Engineer: The target is a tetratricopeptide repeat protein from Enterobacterales: MLYKNGLLKDARCDKIMDLLNSSAQKDFELAYLNIGNLYSTGECVNRDMHEAVIWWEKASIKNNGQAEFNLAGAYMRGDGVFPDSGMADIYLKKSCSHGYAGACDLLKNNIHY

The starting binder is an antibody Fv: VH: QVQLVQSGSELKKPGASVRISCKASGYTFTDHAINWVRQAPGQGLEWMGWIFDDASRSTYAQAFTGRFVFSLDTSVNTAYLQINSLEAGDTAVYYCARIAPGLSNGLVYWGQGTLVTVSS VL: QSALTQPPSASGSPGQSVTISCTGTSSDIGRPHSVSWYQQHPGSAPKLIIYEASKRPSGVPDRFSGSKSGNTASLTVSGLQAEDEADYYCSSYAGSNRLVFGGGTKLTVL

Where does it sit?

Analyst: Against the target's helical residues His50, Glu51 and Ile54, and a loop running through Gly80, Phe82 and Asp84. All structures and binding changes here are computed, with no measurement to confirm them. Binder residues carry HC or LC for heavy or light chain; unlabelled ones are the target's. Numbering is sequential along each chain.

Engineer: If we swap in HC D31I, LC S34T and LC Y93F, does the binder hold on any differently?

Analyst: Yes, it is predicted to lose hold. Originally, HC Asp31 makes backbone hydrogen bonds with Ser85 and Gly86, LC Ser34 grazes His50, and LC Tyr93 rests against His50 and Gly80. The variant has no reliable pose to explain the loss. The start remains our incumbent, the best design so far.

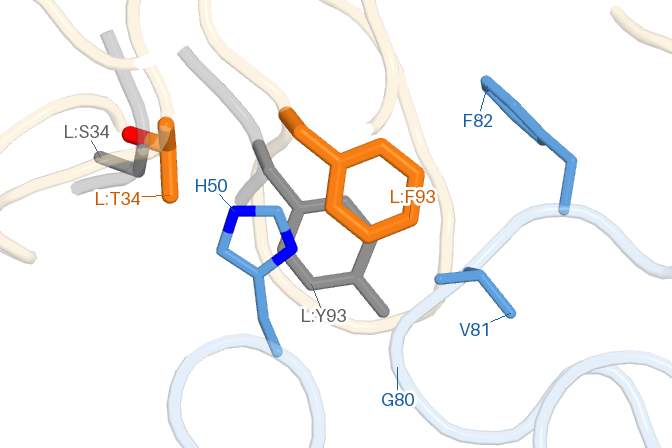
LC Y93F and S34T near target His50, Gly80 and Phe82, with old side chains gray, new ones orange and target residues blue. In every panel, a dashed line is a polar contact in that particular model; the description keeps to bonds found in a majority of the models.

Engineer: I only have budget for improvements. Does HC D31I with HC L103R qualify?

Analyst: It doesn't; predicted binding falls sharply. HC Leu103 has no stable contact to lose, and the variant's placement is too uncertain to blame either substitution.

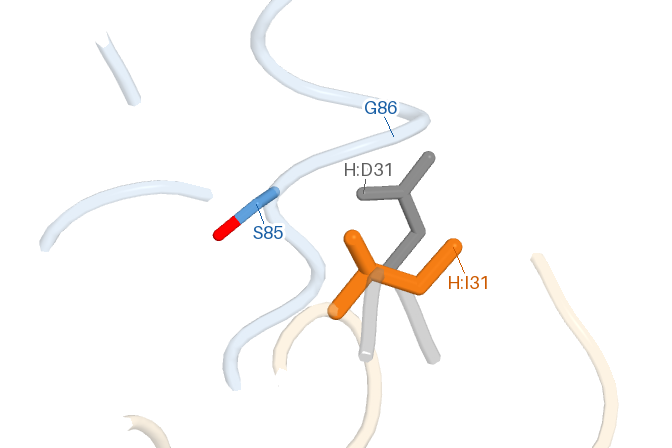
HC D31I beside target Ser85 and Gly86.

Engineer: Say we engineer in HC I99V, HC L103R and LC R31S. Gain, loss or no real change?

Analyst: A predicted gain, making this the incumbent. LC Ser31 replaces arginine's salt bridge to Asp48 with hydrogen bonds to Asp48 and Glu51. HC Val99 keeps isoleucine's contact with Phe82, while HC Arg103 has no consistent partner. A small hydroxyl may suit that acidic patch, but no substitution can be credited alone.

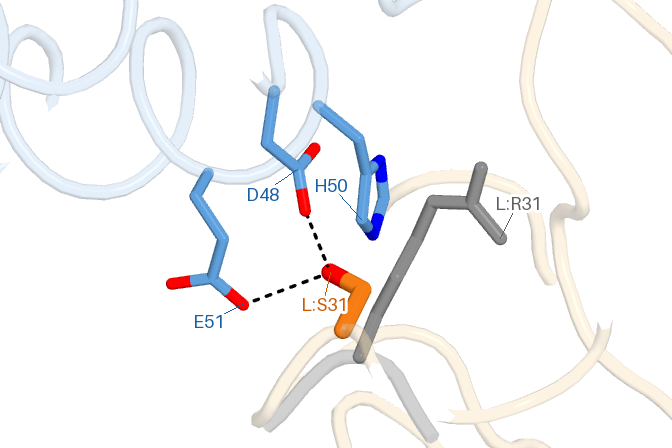
LC R31S with target Asp48, His50 and Glu51.

Engineer: Does HC N105I change the hold?

Analyst: Yes, the modelled hold improves, and we carry it forward. Isoleucine gives up hydrogen bonds to His50 and the Gly80 backbone but still lies against His50 and Phe82, whose rings probably favor a nonpolar neighbor. The surrounding loop also engages differently: HC Gly102 bonds to Asp84, and HC Arg103 meets His50 and Ile54.

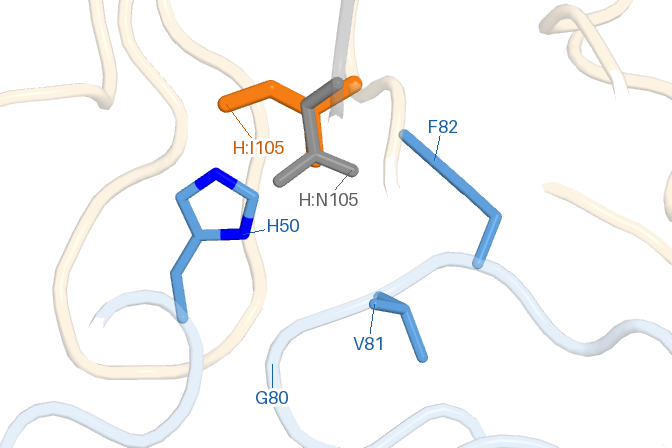
HC N105I among target His50, Gly80, Val81 and Phe82.

Engineer: Does HC R103L make the budget?

Analyst: No, computed binding drops. In the incumbent, HC Arg103 lies along His50, Val53 and Ile54, forms a salt bridge with Glu57, and bonds through its backbone to Tyr75. Leucine keeps none of this, suggesting the spot suits a long chain with a positive tip.

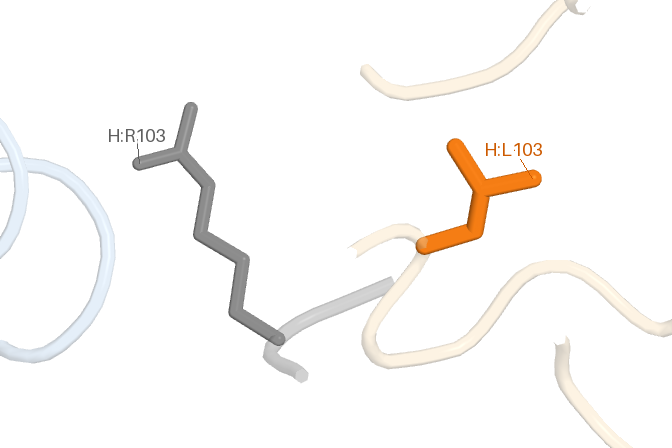
HC R103L, with the old binder overlaid on the new pose and no target residue close enough to draw.

Engineer: And HC R103Q: gain, loss or neither?

Analyst: A predicted loss. Glutamine is polar but shorter and uncharged, and finds no lasting contact. Polarity alone apparently cannot replace arginine.

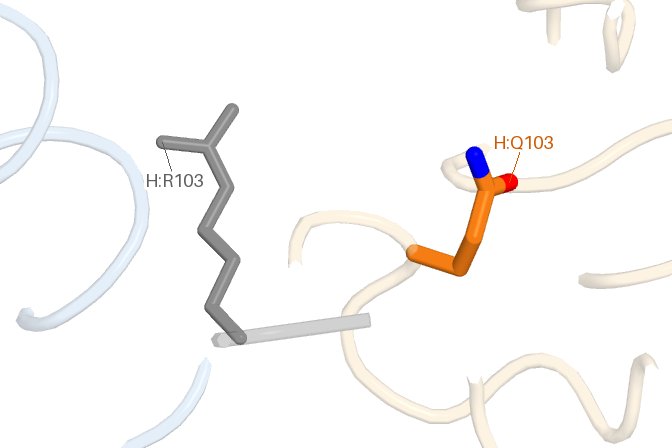
HC R103Q, with the old binder overlaid on the new pose and no target residue within drawing range.

Engineer: If we swap in HC D31I and LC Y93F now, is the hold different?

Analyst: Yes, it is predicted to hold better, and becomes the incumbent. HC Ile31 keeps the backbone bond to Ser85. LC Phe93 loses tyrosine's hydrogen bond to the Val81 backbone but still covers Gly80, Val81 and Phe82, while LC Ser96 gains contacts with Met49. The first variant includes this pair too, so its loss may reflect LC S34T or the earlier background.

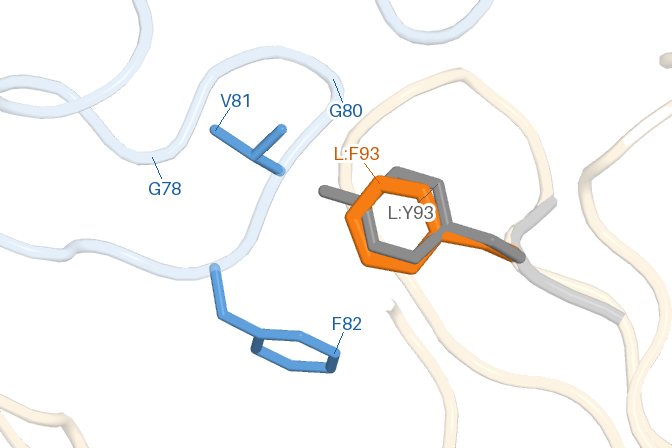
LC Y93F against target Gly78, Gly80, Val81 and Phe82.

Engineer: Do HC I31Y, HC R103G and LC L99G together qualify?

Analyst: They don't; expected binding drops steeply. HC Tyr31 adds packing against Ser85 and Gly86, but HC Gly103 retains only the backbone bond to Tyr75, and LC Gly99 loses a faint touch on Phe82. Removing the arginine is a plausible cause, though not isolated here.

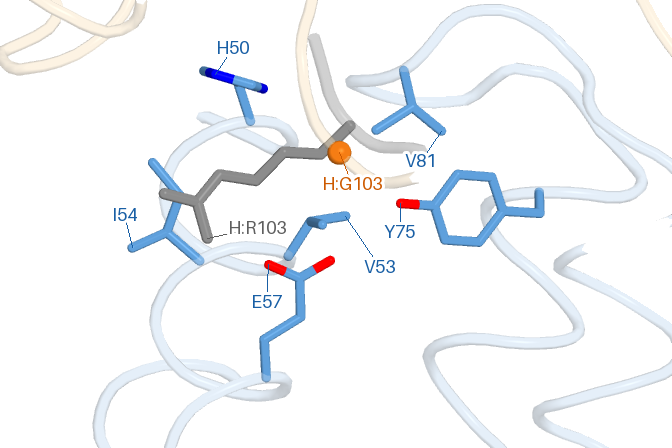
HC R103G with target His50, Val53, Ile54, Glu57 and Tyr75.

Engineer: Say we put HC R103L alone into this incumbent. Which way does it go?

Analyst: A large predicted loss. Leucine again forfeits the helix packing and Glu57 salt bridge. HC Gly102 also loses Asp84 and HC Ile105 loses Phe82, so arginine may position the whole loop.

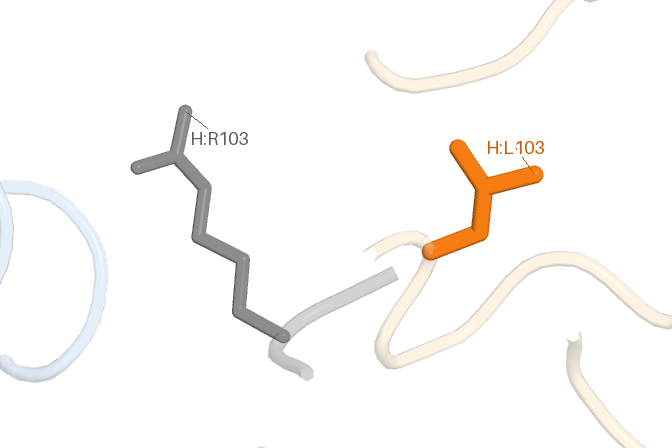
HC R103L, with the old binder superposed on the new pose and no target residue near enough to show.

Engineer: Does the binder hold differently with HC A55R and LC H33T?

Analyst: Yes, its computed hold weakens. HC position 55 makes no sustained contact either way. LC Thr33 preserves histidine's contacts with Glu51 and Ile54 but lacks the backbone hydrogen bond with His50, which may contribute.

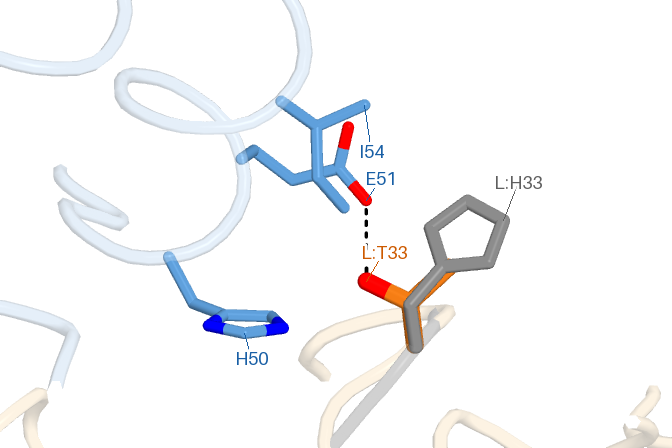
LC H33T beside target His50, Glu51 and Ile54.

Engineer: Is HC T30Q with LC F93N worth the budget?

Analyst: No, predicted binding is much weaker. HC Gln30 loses only a marginal contact with Ser85. LC Asn93 merely brushes His50, abandoning the ring's packing from Gly80 to Phe82. That largely nonpolar surface probably suits a small amide poorly.

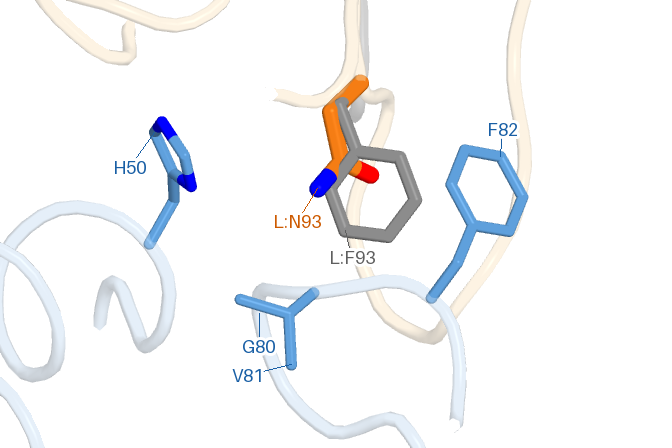
LC F93N near target His50, Gly80, Val81 and Phe82.

Engineer: HC W50L, HC G102L and LC S26A: gain, loss or no change?

Analyst: A heavy predicted loss. In the incumbent, HC Trp50 presses against Phe82 and Pro83, HC Gly102 bonds to Asp84, and LC Ser26 skims Asn5 and Asn46. Without a dependable pose for the variant, lost aromatic packing and crowding are only guesses.

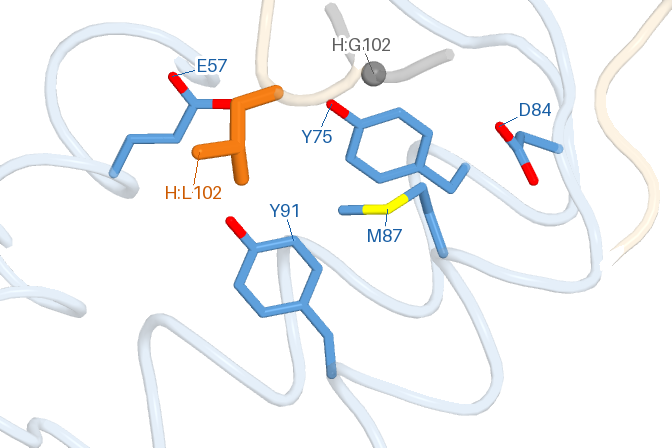
HC G102L among target Glu57, Tyr75, Asp84, Met87 and Tyr91.

Engineer: Would HC A33P, HC I105S and LC P32Y alter the hold?

Analyst: Yes, the modelled hold is far weaker. HC Pro33 still meets Pro83, but HC Ser105 keeps Phe82 without His50. LC Tyr32 loses Tyr3 and gains a backbone bond with His50, while its neighbors lose hydrogen bonds to Asp48, His50 and Glu51. Both reduced packing and a disturbed LC loop could matter.

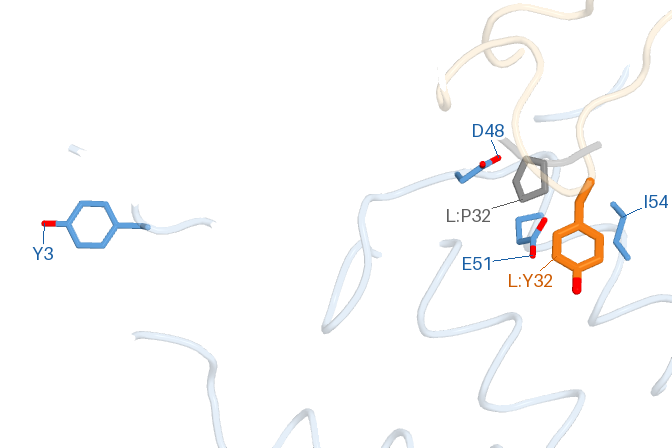
LC P32Y with target Tyr3, Asp48, Glu51 and Ile54.

Engineer: Does the variant with HC H32W, LC S26D and LC S96G qualify?

Analyst: It doesn't; computed binding falls a long way. HC Trp32 packs more fully against Asp84, but LC Asp26 loses its glancing contacts, and LC Gly96 loses serine's bonds to the Met49 and Gly80 backbones. Glycine's flexibility and missing hydroxyl may loosen that loop.

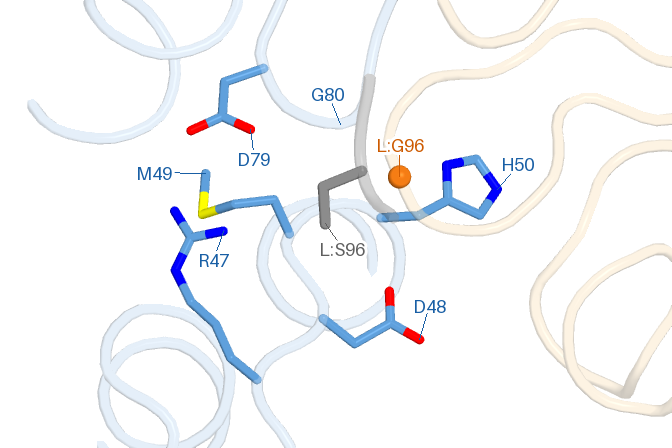
LC S96G near target Asp48, Met49, Asp79 and Gly80.

Engineer: Say we engineer in HC G102E. Gain, loss or neither?

Analyst: A large predicted loss. Glycine's backbone bond to Asp84 disappears, and glutamate hardly reaches Tyr75 and Met87. HC Arg103 and HC Ile105 each lose some packing too. Added bulk and a negative charge near Asp84 probably unsettle the loop.

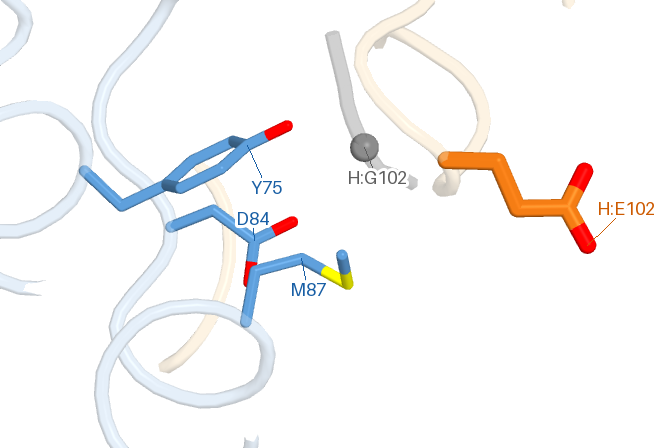
HC G102E beside target Tyr75, Asp84 and Met87.

Engineer: Which design is best overall?

Analyst: The one carrying HC D31I, I99V, L103R and N105I with LC R31S and Y93F. Its interface is confidently modelled, and it is predicted to bind far better than the start: VH: QVQLVQSGSELKKPGASVRISCKASGYTFTIHAINWVRQAPGQGLEWMGWIFDDASRSTYAQAFTGRFVFSLDTSVNTAYLQINSLEAGDTAVYYCARVAPGRSIGLVYWGQGTLVTVSS VL: QSALTQPPSASGSPGQSVTISCTGTSSDIGSPHSVSWYQQHPGSAPKLIIYEASKRPSGVPDRFSGSKSGNTASLTVSGLQAEDEADYYCSSFAGSNRLVFGGGTKLTVL

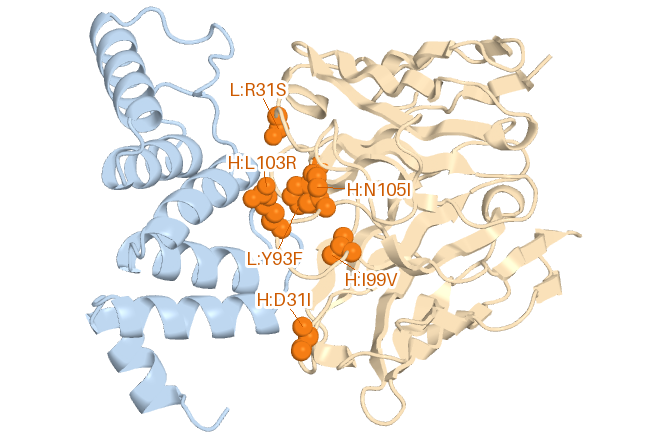
The final complex, with the target pale blue, the binder pale orange and side chains differing from the start as orange spheres.

Engineer: So what does this target want?

Analyst: The predictions favor nonpolar cover around Phe82, from aromatic HC Trp50 and LC Phe93 and aliphatic HC Val99 and HC Ile105. They favor arginine at HC 103, running along the helix to Glu57, beside glycine at HC 102. Single substitutions support the choices at HC 102, 103 and 105; the rest is inferred from combinations and contacts. That includes hydrogen bonding from LC Ser31, LC His33 and LC Ser96 to the stretch from Asp48 to Glu51. They argue against shorter, neutral residues at HC 103 and glutamate at HC 102 and, less directly, against removing the aromatic rings or disturbing those LC hydrogen bonds.